# Reading a Nanobody Interface on a LysR-Family Regulator, One Change at a Time

One glutamate gives this site its character. It sits on a helical stretch of the target with other acids close by, and the nanobody reaches it from two of its loops. The target is a LysR-family transcriptional regulator from Clostridia, possibly just one domain of it; proteins of this family typically bind DNA through a winged helix-turn-helix.

Everything said here about structure or binding comes from computation, and none of it has been measured.

Target sequence: MEIRVLRYFLVTAREQNITKAAELLHITQPTLSRQLAALEEELGTSLFIRGNKKITLTEKGILLKRRAMEILELEEKTLEELLDKEHLVEGSAGRGDFQRVV

Starting nanobody: QVQLVESGGGLVQPGRSLRLSCAASGYNFNSHITAWYRQAPGKQRELVASITKGGNTDYADSVKGRFTISRDNGKNTVYLQMNSLKPEDTAVYYCNVRIYDYWGQGTQVTVSS

Predicted complex (target, then binder):
């Protein structure tokens, strides 16, 4: 389970609209739909209830939304701490090998 | 509903300056890592500058000394000051809020004689 797919799930859950979520994420709607279906298959459960108007969450989807927010916040805190030049340990010299984290 | 809007792009001559703005609505991103990316035709999107919650900044080597990223906490807005523009800076510029991977629609910057 990749953090990237948790972002896709969280944005879709917040927007309740897969097309709008795809626009915000700068990916195609078919790509987003496929990644979310793969996540549901990996977890062995449905996360969304589809309807004519909006996508809503199952009980498992509500749990995952809460946990995904916690995971994403921890990842960002970790990056903030690693990028803080005042806390770099011996052997680090700024931007070094830390080019991208996503 | 969340929306990120980039503005300030345009057509300018080499050596001139532009200031890009990224304004958010429906979400306060002052507490999140925010970055500017750019994409020239036929190239991959590349990181230009980033700013952390604590105010630490980082820049691509190609723009160091010429570009400055900043944040206005009161306006929910992140800026990119672009000085000494070169034709190589021609691209669509996107702002990104990293925690959720939110992107705006982009603003075109064209540097040409």
């Amino acid at each position: 389970m990749e953090i990237r797919v948790l972002r896709y799930f969280l944005v879709t859950a917040r927007e309740q609209n897969i097309t709008k979520a795809a626009e915000l994420l700068h990916i195609t709607q078919p790509t987003l739909s496929r990644q979310l279906a793969a996540l549901e298959e990996e977890l062995g459960t449905s996360l969304f209830i589809r309807g004519n108007k909006k996508i809503t969450l199952t009980e498992k989807g509500i749990l995952l939304k809460r946990r995904a927010m916690e995971i994403l916040e921890l990842e960002e805190k970790t990056l903030e701490e690693l990028l803080d030049k005042e806390h770099l340990v011996e052997g680090s010299a700024g931007r070094g090998d830390f080019q991208r984290v996503v | 509903q969340v929306q990120l809007v980039e503005s300030g792009g345009g057509l300018v001559q080499p050596g001139r300056s532009l200031r890009l703005s990224c304004a958010a609505s429906g979400y306060n991103f002052n507490s999140h890592i925010t970055a500017w990316y750019r994409q020239a035709p036929g190239k991959q999107r590349e990181l230009v500058a980033s700013i952390t919650k604590g105010g630490n900044t980082d820049y691509a080597d190609s723009v160091k000394g010429r570009f400055t990223i900043s944040r206005d906490n009161g306006k929910n807005t992140v800026y990119l000051q672009m000085n000494s523009l070169k034709p190589e800076d021609t691209a669509v510029y996107y702002c990104n809020v990293r925690i959720y991977d939110y992107w705006g629609q982009g603003t075109q910057v064209t540097v040409s004689s």

Numbering runs sequentially along each chain. The glutamate is the target's Glu76. In the starting model, the binder's His32 hydrogen-bonds to it, while Ile33 and Ile99 pack against it. Nearby, the binder's Arg98 forms a salt bridge with target Glu75, and its Tyr100 and Tyr102 cover a greasy patch that includes Leu10, Val11, Leu24 and Leu72. The binder's framework residues Trp103 and Gly104 hold the edge at Leu24 and His26.

Each step below changes the best design so far, called the reference.

## Asparagine 56 to serine, arginine 98 to tyrosine

Q: Asn56, in CDR2, lightly touches target Leu83, Asp84 and Lys85. Arg98, in CDR3, pairs with Glu75, packs on Leu79 and uses its backbone to hydrogen-bond Arg7. Rank the double variant against the reference: which is predicted to bind more strongly?

A: The reference, by a large predicted margin, so it stays. The model finds no convincing placement for the variant. Losing the charge pair with Glu75 may contribute, but the two changes can't be separated.

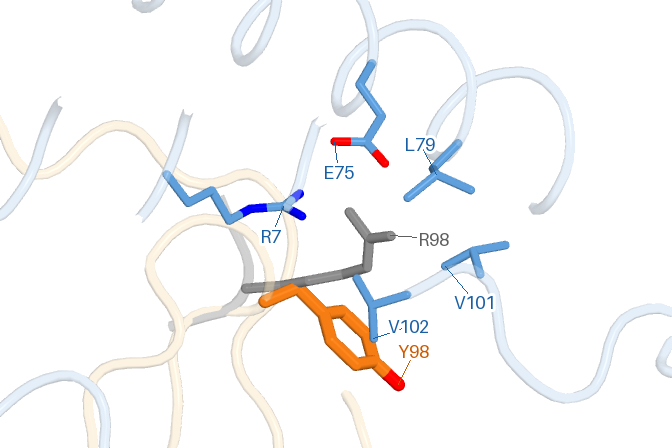
Arginine 98 to tyrosine, near target Arg7, Glu75, Leu79, Val101 and Val102; the old side chain is gray, the new one orange and the target's residues blue. Only one of the repeated predictions is pictured each time, with dashes for its possible hydrogen bonds; the discussion ignores those that don't recur across predictions.

## Isoleucine 33 to leucine, threonine 52 to glutamine

Q: Ile33, in CDR1, packs on Glu76 and Glu80, and its backbone hydrogen-bonds Glu76. Thr52, in CDR2, packs on Glu80 and Leu83. Does changing both reduce the binder's predicted affinity?

A: Yes, predicted affinity falls a long way, and the reference is kept. No reliable arrangement of the new side chains emerges. Both replacements differ in shape or size from the originals, which may disturb a close fit, though either could be responsible.

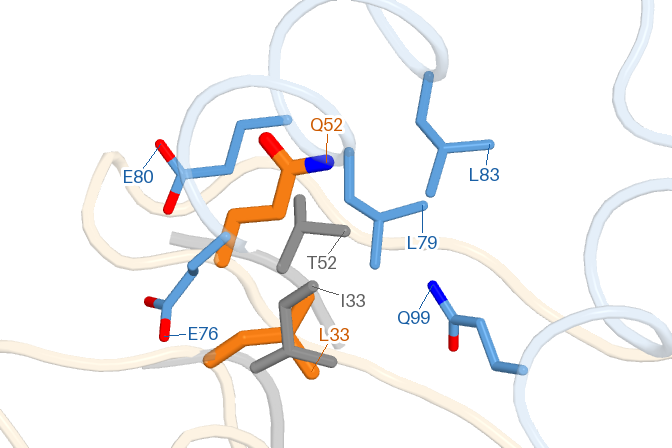
Isoleucine 33 to leucine and threonine 52 to glutamine, near target Glu76, Leu79, Glu80, Leu83 and Gln99.

## Arginine 98 to proline

Q: Here Arg98 changes alone, with its salt bridge to Glu75, its packing on Leu79 and its backbone bond to Arg7 all at stake. Does proline strengthen the predicted hold on the target?

A: No, predicted binding becomes much weaker, and the reference stands. The modelled complex is too uncertain to read contacts from. Proline's side chain can neither pair with nor hydrogen-bond to Glu75, a likely part of the loss.

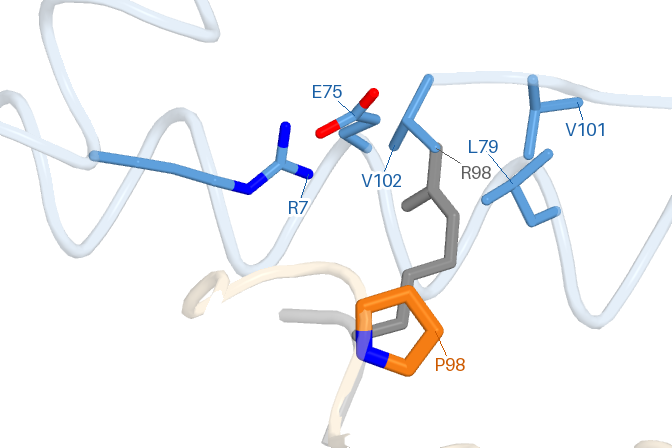
Arginine 98 to proline, near target Arg7, Glu75, Leu79, Val101 and Val102.

## Arginine 98 to glutamine, tyrosine 100 to tryptophan

Q: Arg98 again faces Glu75, while Tyr100, also in CDR3, packs on target Leu10 and Leu72. Claim: the double variant is predicted to be a better binder than the reference. Agree or disagree?

A: Disagree; it is predicted to bind far worse, and the reference carries on. The model can't settle how the altered loop sits. Glutamine lacks arginine's charge and tryptophan is bulkier than tyrosine, so either may hurt.

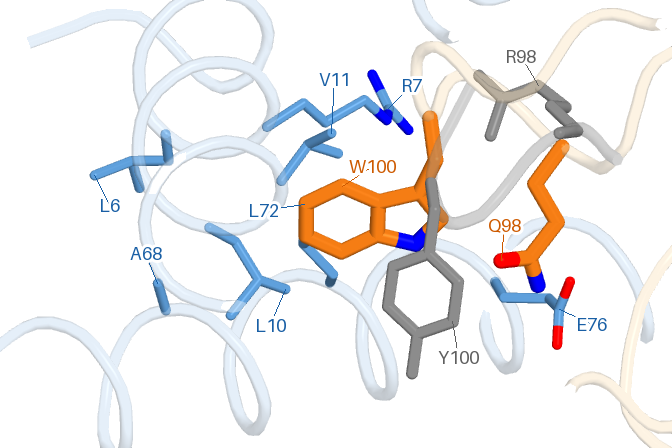
Arginine 98 to glutamine and tyrosine 100 to tryptophan, near target Leu6, Arg7, Leu10, Val11, Ala68, Leu72 and Glu76.

## Serine 31 to tyrosine, threonine 57 to asparagine

Q: Ser31, in CDR1, only grazes target Glu76, and Thr57, in CDR2, has no steady contact. In predicted binding, is this pair an improvement or a regression?

A: A large regression, so neither change is carried forward. The variant has no dependable modelled pose. Tyrosine's bulk beside Glu76 may be awkward, but such slight starting contacts don't really explain so big a drop.

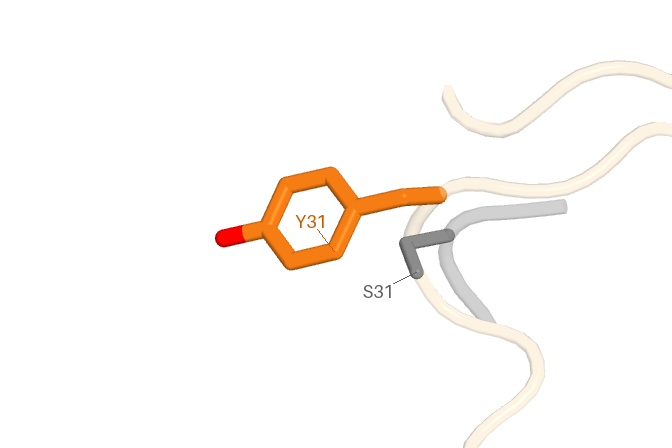
Serine 31 to tyrosine, with no target residue close enough to be drawn.

## Aspartate 101 to phenylalanine

Q: Asp101, in CDR3, lightly touches target Arg7, Leu24 and Leu25. Rank the phenylalanine variant against the reference: which is predicted to bind more strongly?

A: The reference, by a clear predicted margin, and it remains in place. Where phenylalanine would rest is left unresolved by the model. A large aromatic ring in place of a small side chain may crowd this spot.

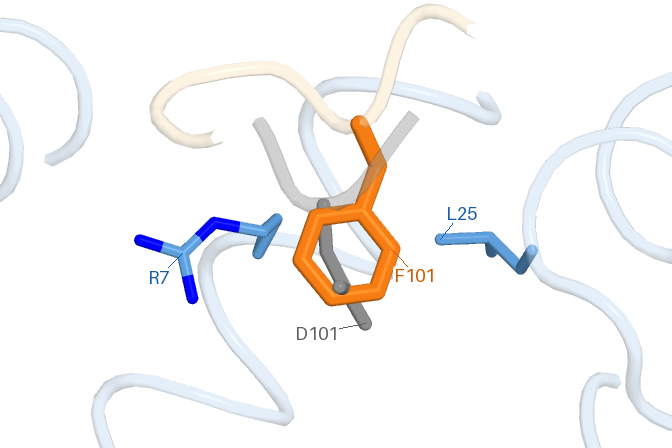
Aspartate 101 to phenylalanine, near target Arg7 and Leu25.

## Glycine 54 to aspartate, tyrosine 100 to arginine

Q: Gly54, in CDR2, brushes target Glu80, and Tyr100 packs on Leu10 and Leu72. Does changing both reduce the binder's predicted affinity?

A: Yes, sharply, and the reference is retained. No trustworthy pose comes out of the modelling. One plausible reason is misplaced charge: an acid near Glu80, and an arginine where tyrosine met greasy leucines. Their shares are unknown.

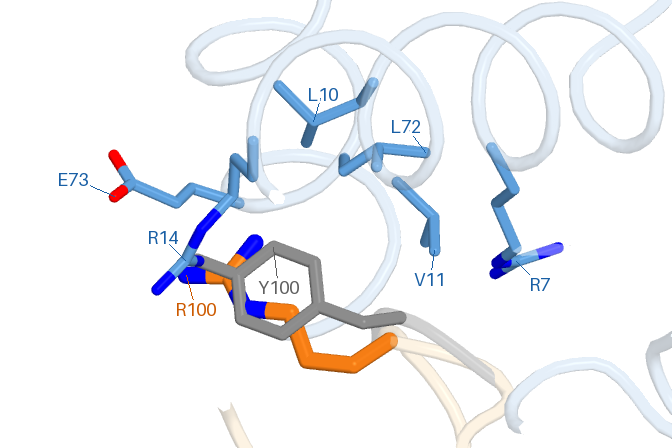
Tyrosine 100 to arginine, near target Arg7, Leu10, Val11, Arg14, Leu72 and Glu73.

## Tyrosine 100 to leucine, aspartate 101 to asparagine

Q: Tyr100 packs on Leu10 and Leu72; its neighbor Asp101 makes light contact with Arg7, Leu24 and Leu25. Does this pair strengthen the predicted hold on the target?

A: Yes, predicted binding clearly improves, and both changes enter the reference. Leu100 still packs on Leu10 but no longer on Leu72, and Asn101 keeps the old light touches. The binder shifts a little, and its Tyr102 gains a hydrogen bond to Glu15. Leucine suits a greasy surface, though the gain belongs to the pair.

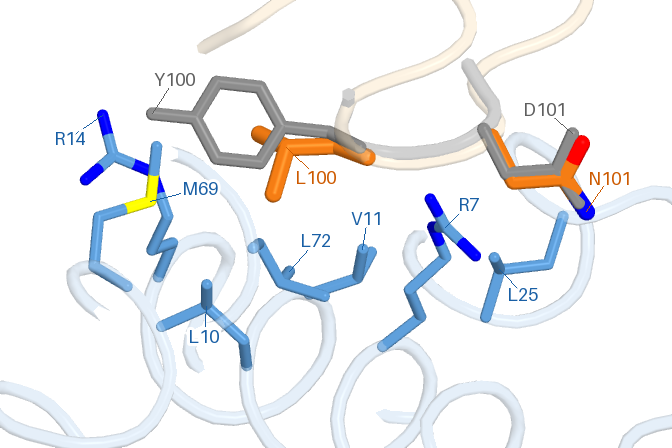
Tyrosine 100 to leucine and aspartate 101 to asparagine, near target Arg7, Leu10, Val11, Arg14, Leu25, Met69 and Leu72.

## Serine 31 to lysine

Q: In the updated reference, Ser31 lightly touches Glu76 and Glu80. Claim: the lysine variant is predicted to be a better binder. Agree or disagree?

A: Agree; it is predicted to bind better, and Lys31 is carried forward. Its own contacts remain light. Elsewhere, the binder's Val2 now packs on Leu24, while Tyr102 loses its bond to Glu15. A positive charge near two glutamates is a reasonable explanation.

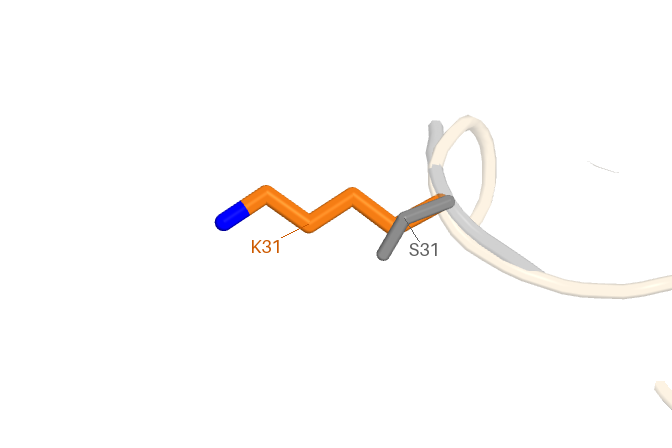
Serine 31 to lysine, with no target residue close enough to be drawn.

## Aspartate 58 to asparagine

Q: Asp58, in CDR2, has no steady contact with the target. In predicted binding, is asparagine here an improvement or a regression?

A: An improvement, and Asn58 joins the reference. It makes no steady contact either, so the contacts don't explain the gain. Removing a negative charge from a binder that faces an acidic surface may help at a distance.

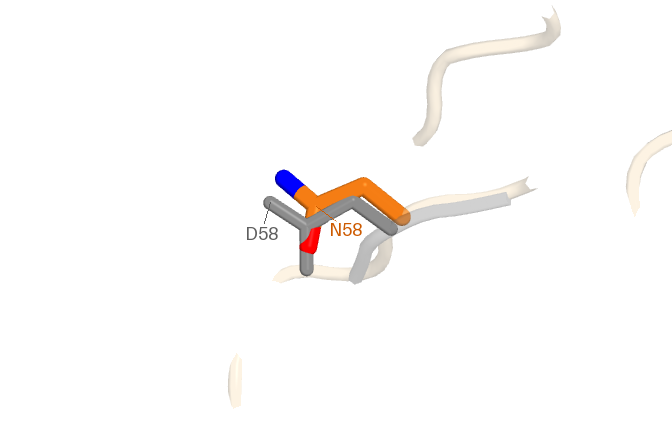
Aspartate 58 to asparagine, with no target residue close enough to be drawn.

## Leucine 100 to glutamate

Q: Leu100 packs on target Leu10. Rank the glutamate variant against the reference: which is predicted to bind more strongly?

A: The reference, by a wide predicted margin, and it is kept. Glu100 does form a salt bridge with target Arg14, but the packing on Leu10 goes, as do Val2's on Leu24 and Tyr27's on Arg14. One new charge pair probably can't repay that lost packing.

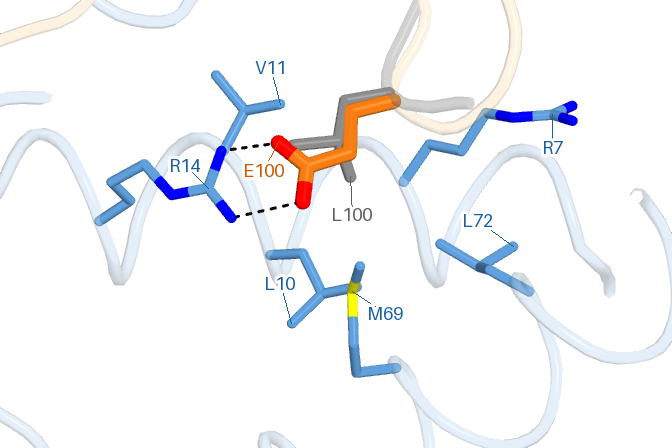
Leucine 100 to glutamate, near target Arg7, Leu10, Val11, Arg14, Met69 and Leu72.

## Isoleucine 99 to leucine, leucine 100 to isoleucine

Q: Ile99, in CDR3, packs on Leu72, Glu73 and Glu76, with a backbone hydrogen bond to Arg7; Leu100 covers Leu10. Does swapping these two side chains reduce the predicted affinity?

A: Yes, by a large amount, so the original order stays. The model offers no clear picture of the swapped pair. Greasiness is almost unchanged, which suggests that side-chain shape matters here, at one position or both.

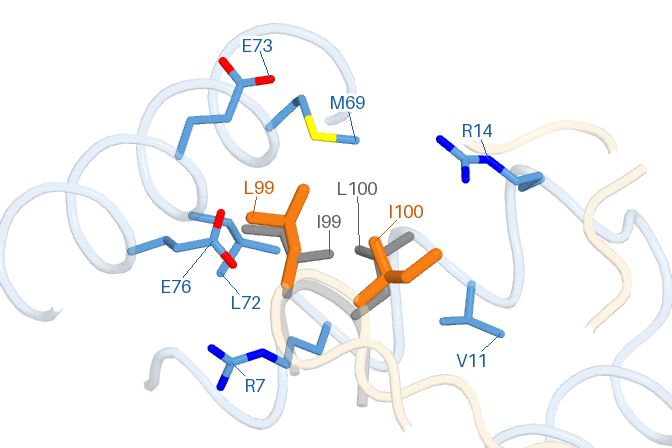
Isoleucine 99 to leucine and leucine 100 to isoleucine, near target Arg7, Val11, Arg14, Met69, Leu72, Glu73 and Glu76.

## Isoleucine 33 to threonine

Q: Ile33 packs on Glu76, Leu79 and Glu80, with its backbone bonded to Glu76. Does threonine strengthen the predicted hold on the target?

A: No, predicted binding weakens greatly, and Ile33 remains. The new contacts can't be read with confidence. Threonine is smaller and more polar, so it probably fills this place less well.

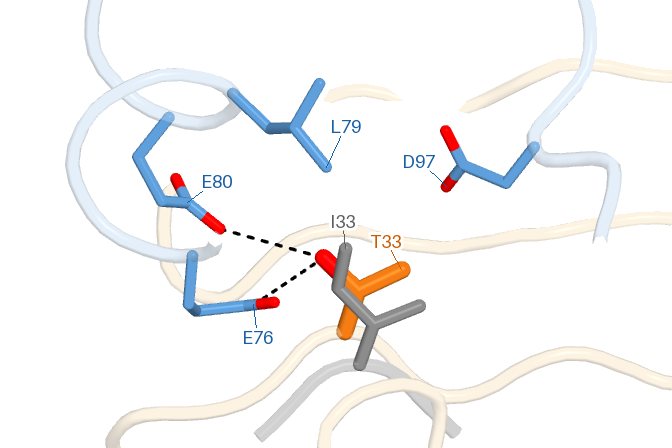
Isoleucine 33 to threonine, near target Glu76, Leu79, Glu80 and Asp97.

## Threonine 34 to valine, arginine 98 to tyrosine

Q: Thr34, in CDR1, has no steady target contact, while Arg98 still has its salt bridge to Glu75. Claim: the double variant is predicted to be a better binder than the reference. Agree or disagree?

A: Agree; predicted binding improves, and both changes are adopted. Tyr98 trades the salt bridge for a hydrogen bond to Glu75, packs on Glu75, Glu76 and Leu79, and keeps the backbone bond to Arg7. Ile99 also gains packing on Met69. Tyrosine may help by moving a positive charge away from Arg7, but the same change did badly earlier, with a different partner and background.

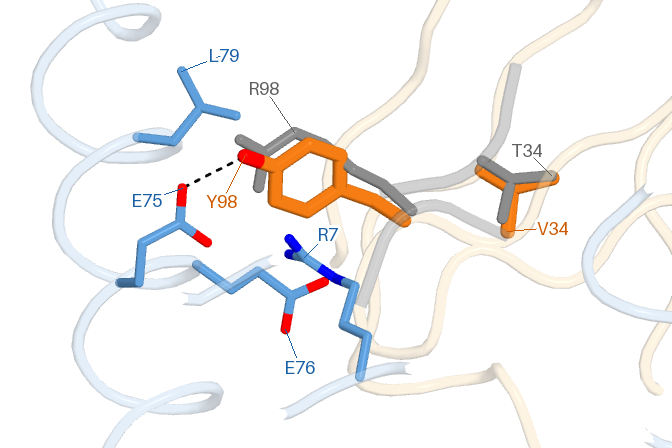
Threonine 34 to valine and arginine 98 to tyrosine, near target Arg7, Glu75, Glu76 and Leu79.

## Histidine 32 to tyrosine, tyrosine 98 to glutamate

Q: His32, in CDR1, hydrogen-bonds to and packs on Glu76; Tyr98 bonds to and packs on Glu75. In predicted binding, is this pair an improvement or a regression?

A: A large regression, and the reference is unchanged. The model gives no firm position for either new residue. Glutamate at 98 would bring a negative charge toward Glu75, a likely source of repulsion, though the histidine change may share the blame.

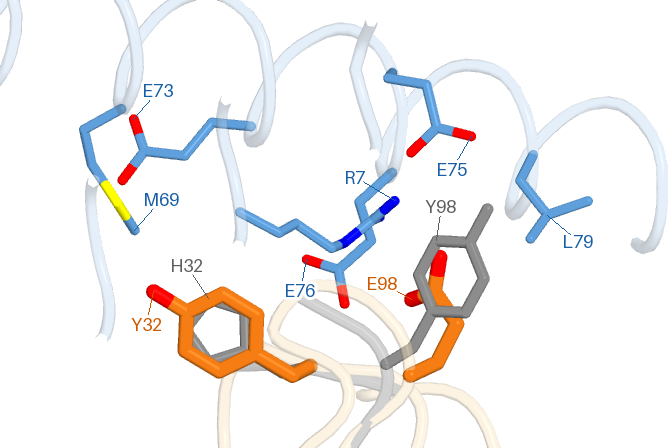
Histidine 32 to tyrosine and tyrosine 98 to glutamate, near target Arg7, Met69, Glu73, Glu75, Glu76 and Leu79.

## Asparagine 56 to arginine, leucine 100 to threonine

Q: Asn56 lightly touches Asp84, and Leu100 packs on Leu10. Rank the double variant against the reference: which is predicted to bind more strongly?

A: The reference, by a clear predicted margin, so neither change is kept. Arg56 gains a hydrogen bond to and packing on target His87, and Tyr102 regains its bond to Glu15. But Thr100 only skims Arg7, Val11 and Leu25, and Ile99 loses its packing on Met69 and Glu76. The lost greasy packing may outweigh the new polar contacts.

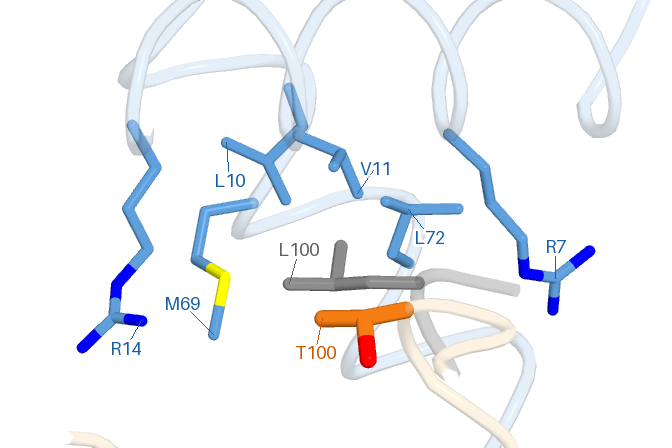
Leucine 100 to threonine, near target Arg7, Leu10, Val11, Arg14, Met69 and Leu72.

## The overall best

The best design is the reference that gained Val34 and Tyr98. It differs from the start by Lys31, Val34, Asn58, Tyr98, Leu100 and Asn101, and is predicted to bind far more strongly.

Final nanobody: QVQLVESGGGLVQPGRSLRLSCAASGYNFNKHIVAWYRQAPGKQRELVASITKGGNTNYADSVKGRFTISRDNGKNTVYLQMNSLKPEDTAVYYCNVYILNYWGQGTQVTVSS

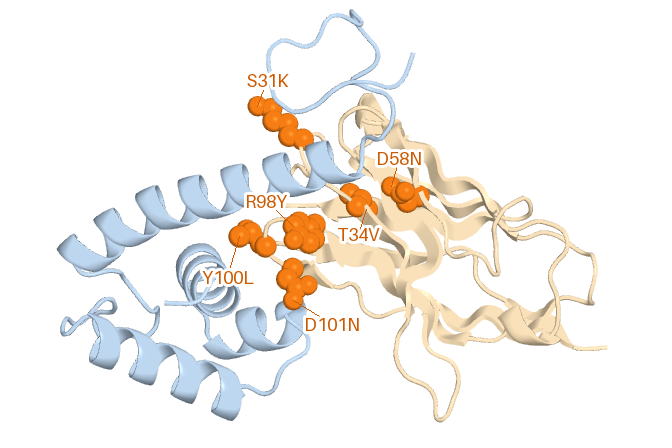
The whole final complex, with the target in pale blue, the binder in pale orange and the side chains that differ from the start as orange spheres.

## What this target wants from a binder

The predictions favor a greasy CDR3 tip flanked by residues that suit acids. At position 100, leucine is the best side chain found, covering target Leu10; glutamate fails clearly on its own, and arginine or threonine fare badly in company. Isoleucine 99 is worth keeping beside Met69 and Leu72, though leucine there was tried only in a swap.

Position 98 needs a side chain that can engage Glu75. Arginine and, in the final background, tyrosine both do so; proline fails alone, and glutamate does poorly alongside another change. Isoleucine 33 looks important against Glu76, Leu79 and Glu80, since threonine alone costs a great deal. His32 also meets Glu76, but its role was never isolated.

Around this core, the predictions favor lysine at 31 and asparagine over aspartate at 58, both in keeping with an acidic surface. Avoid a bulky aromatic at 101, and be wary of adding negative charge near the target's glutamates or trading greasy packing for a single polar contact.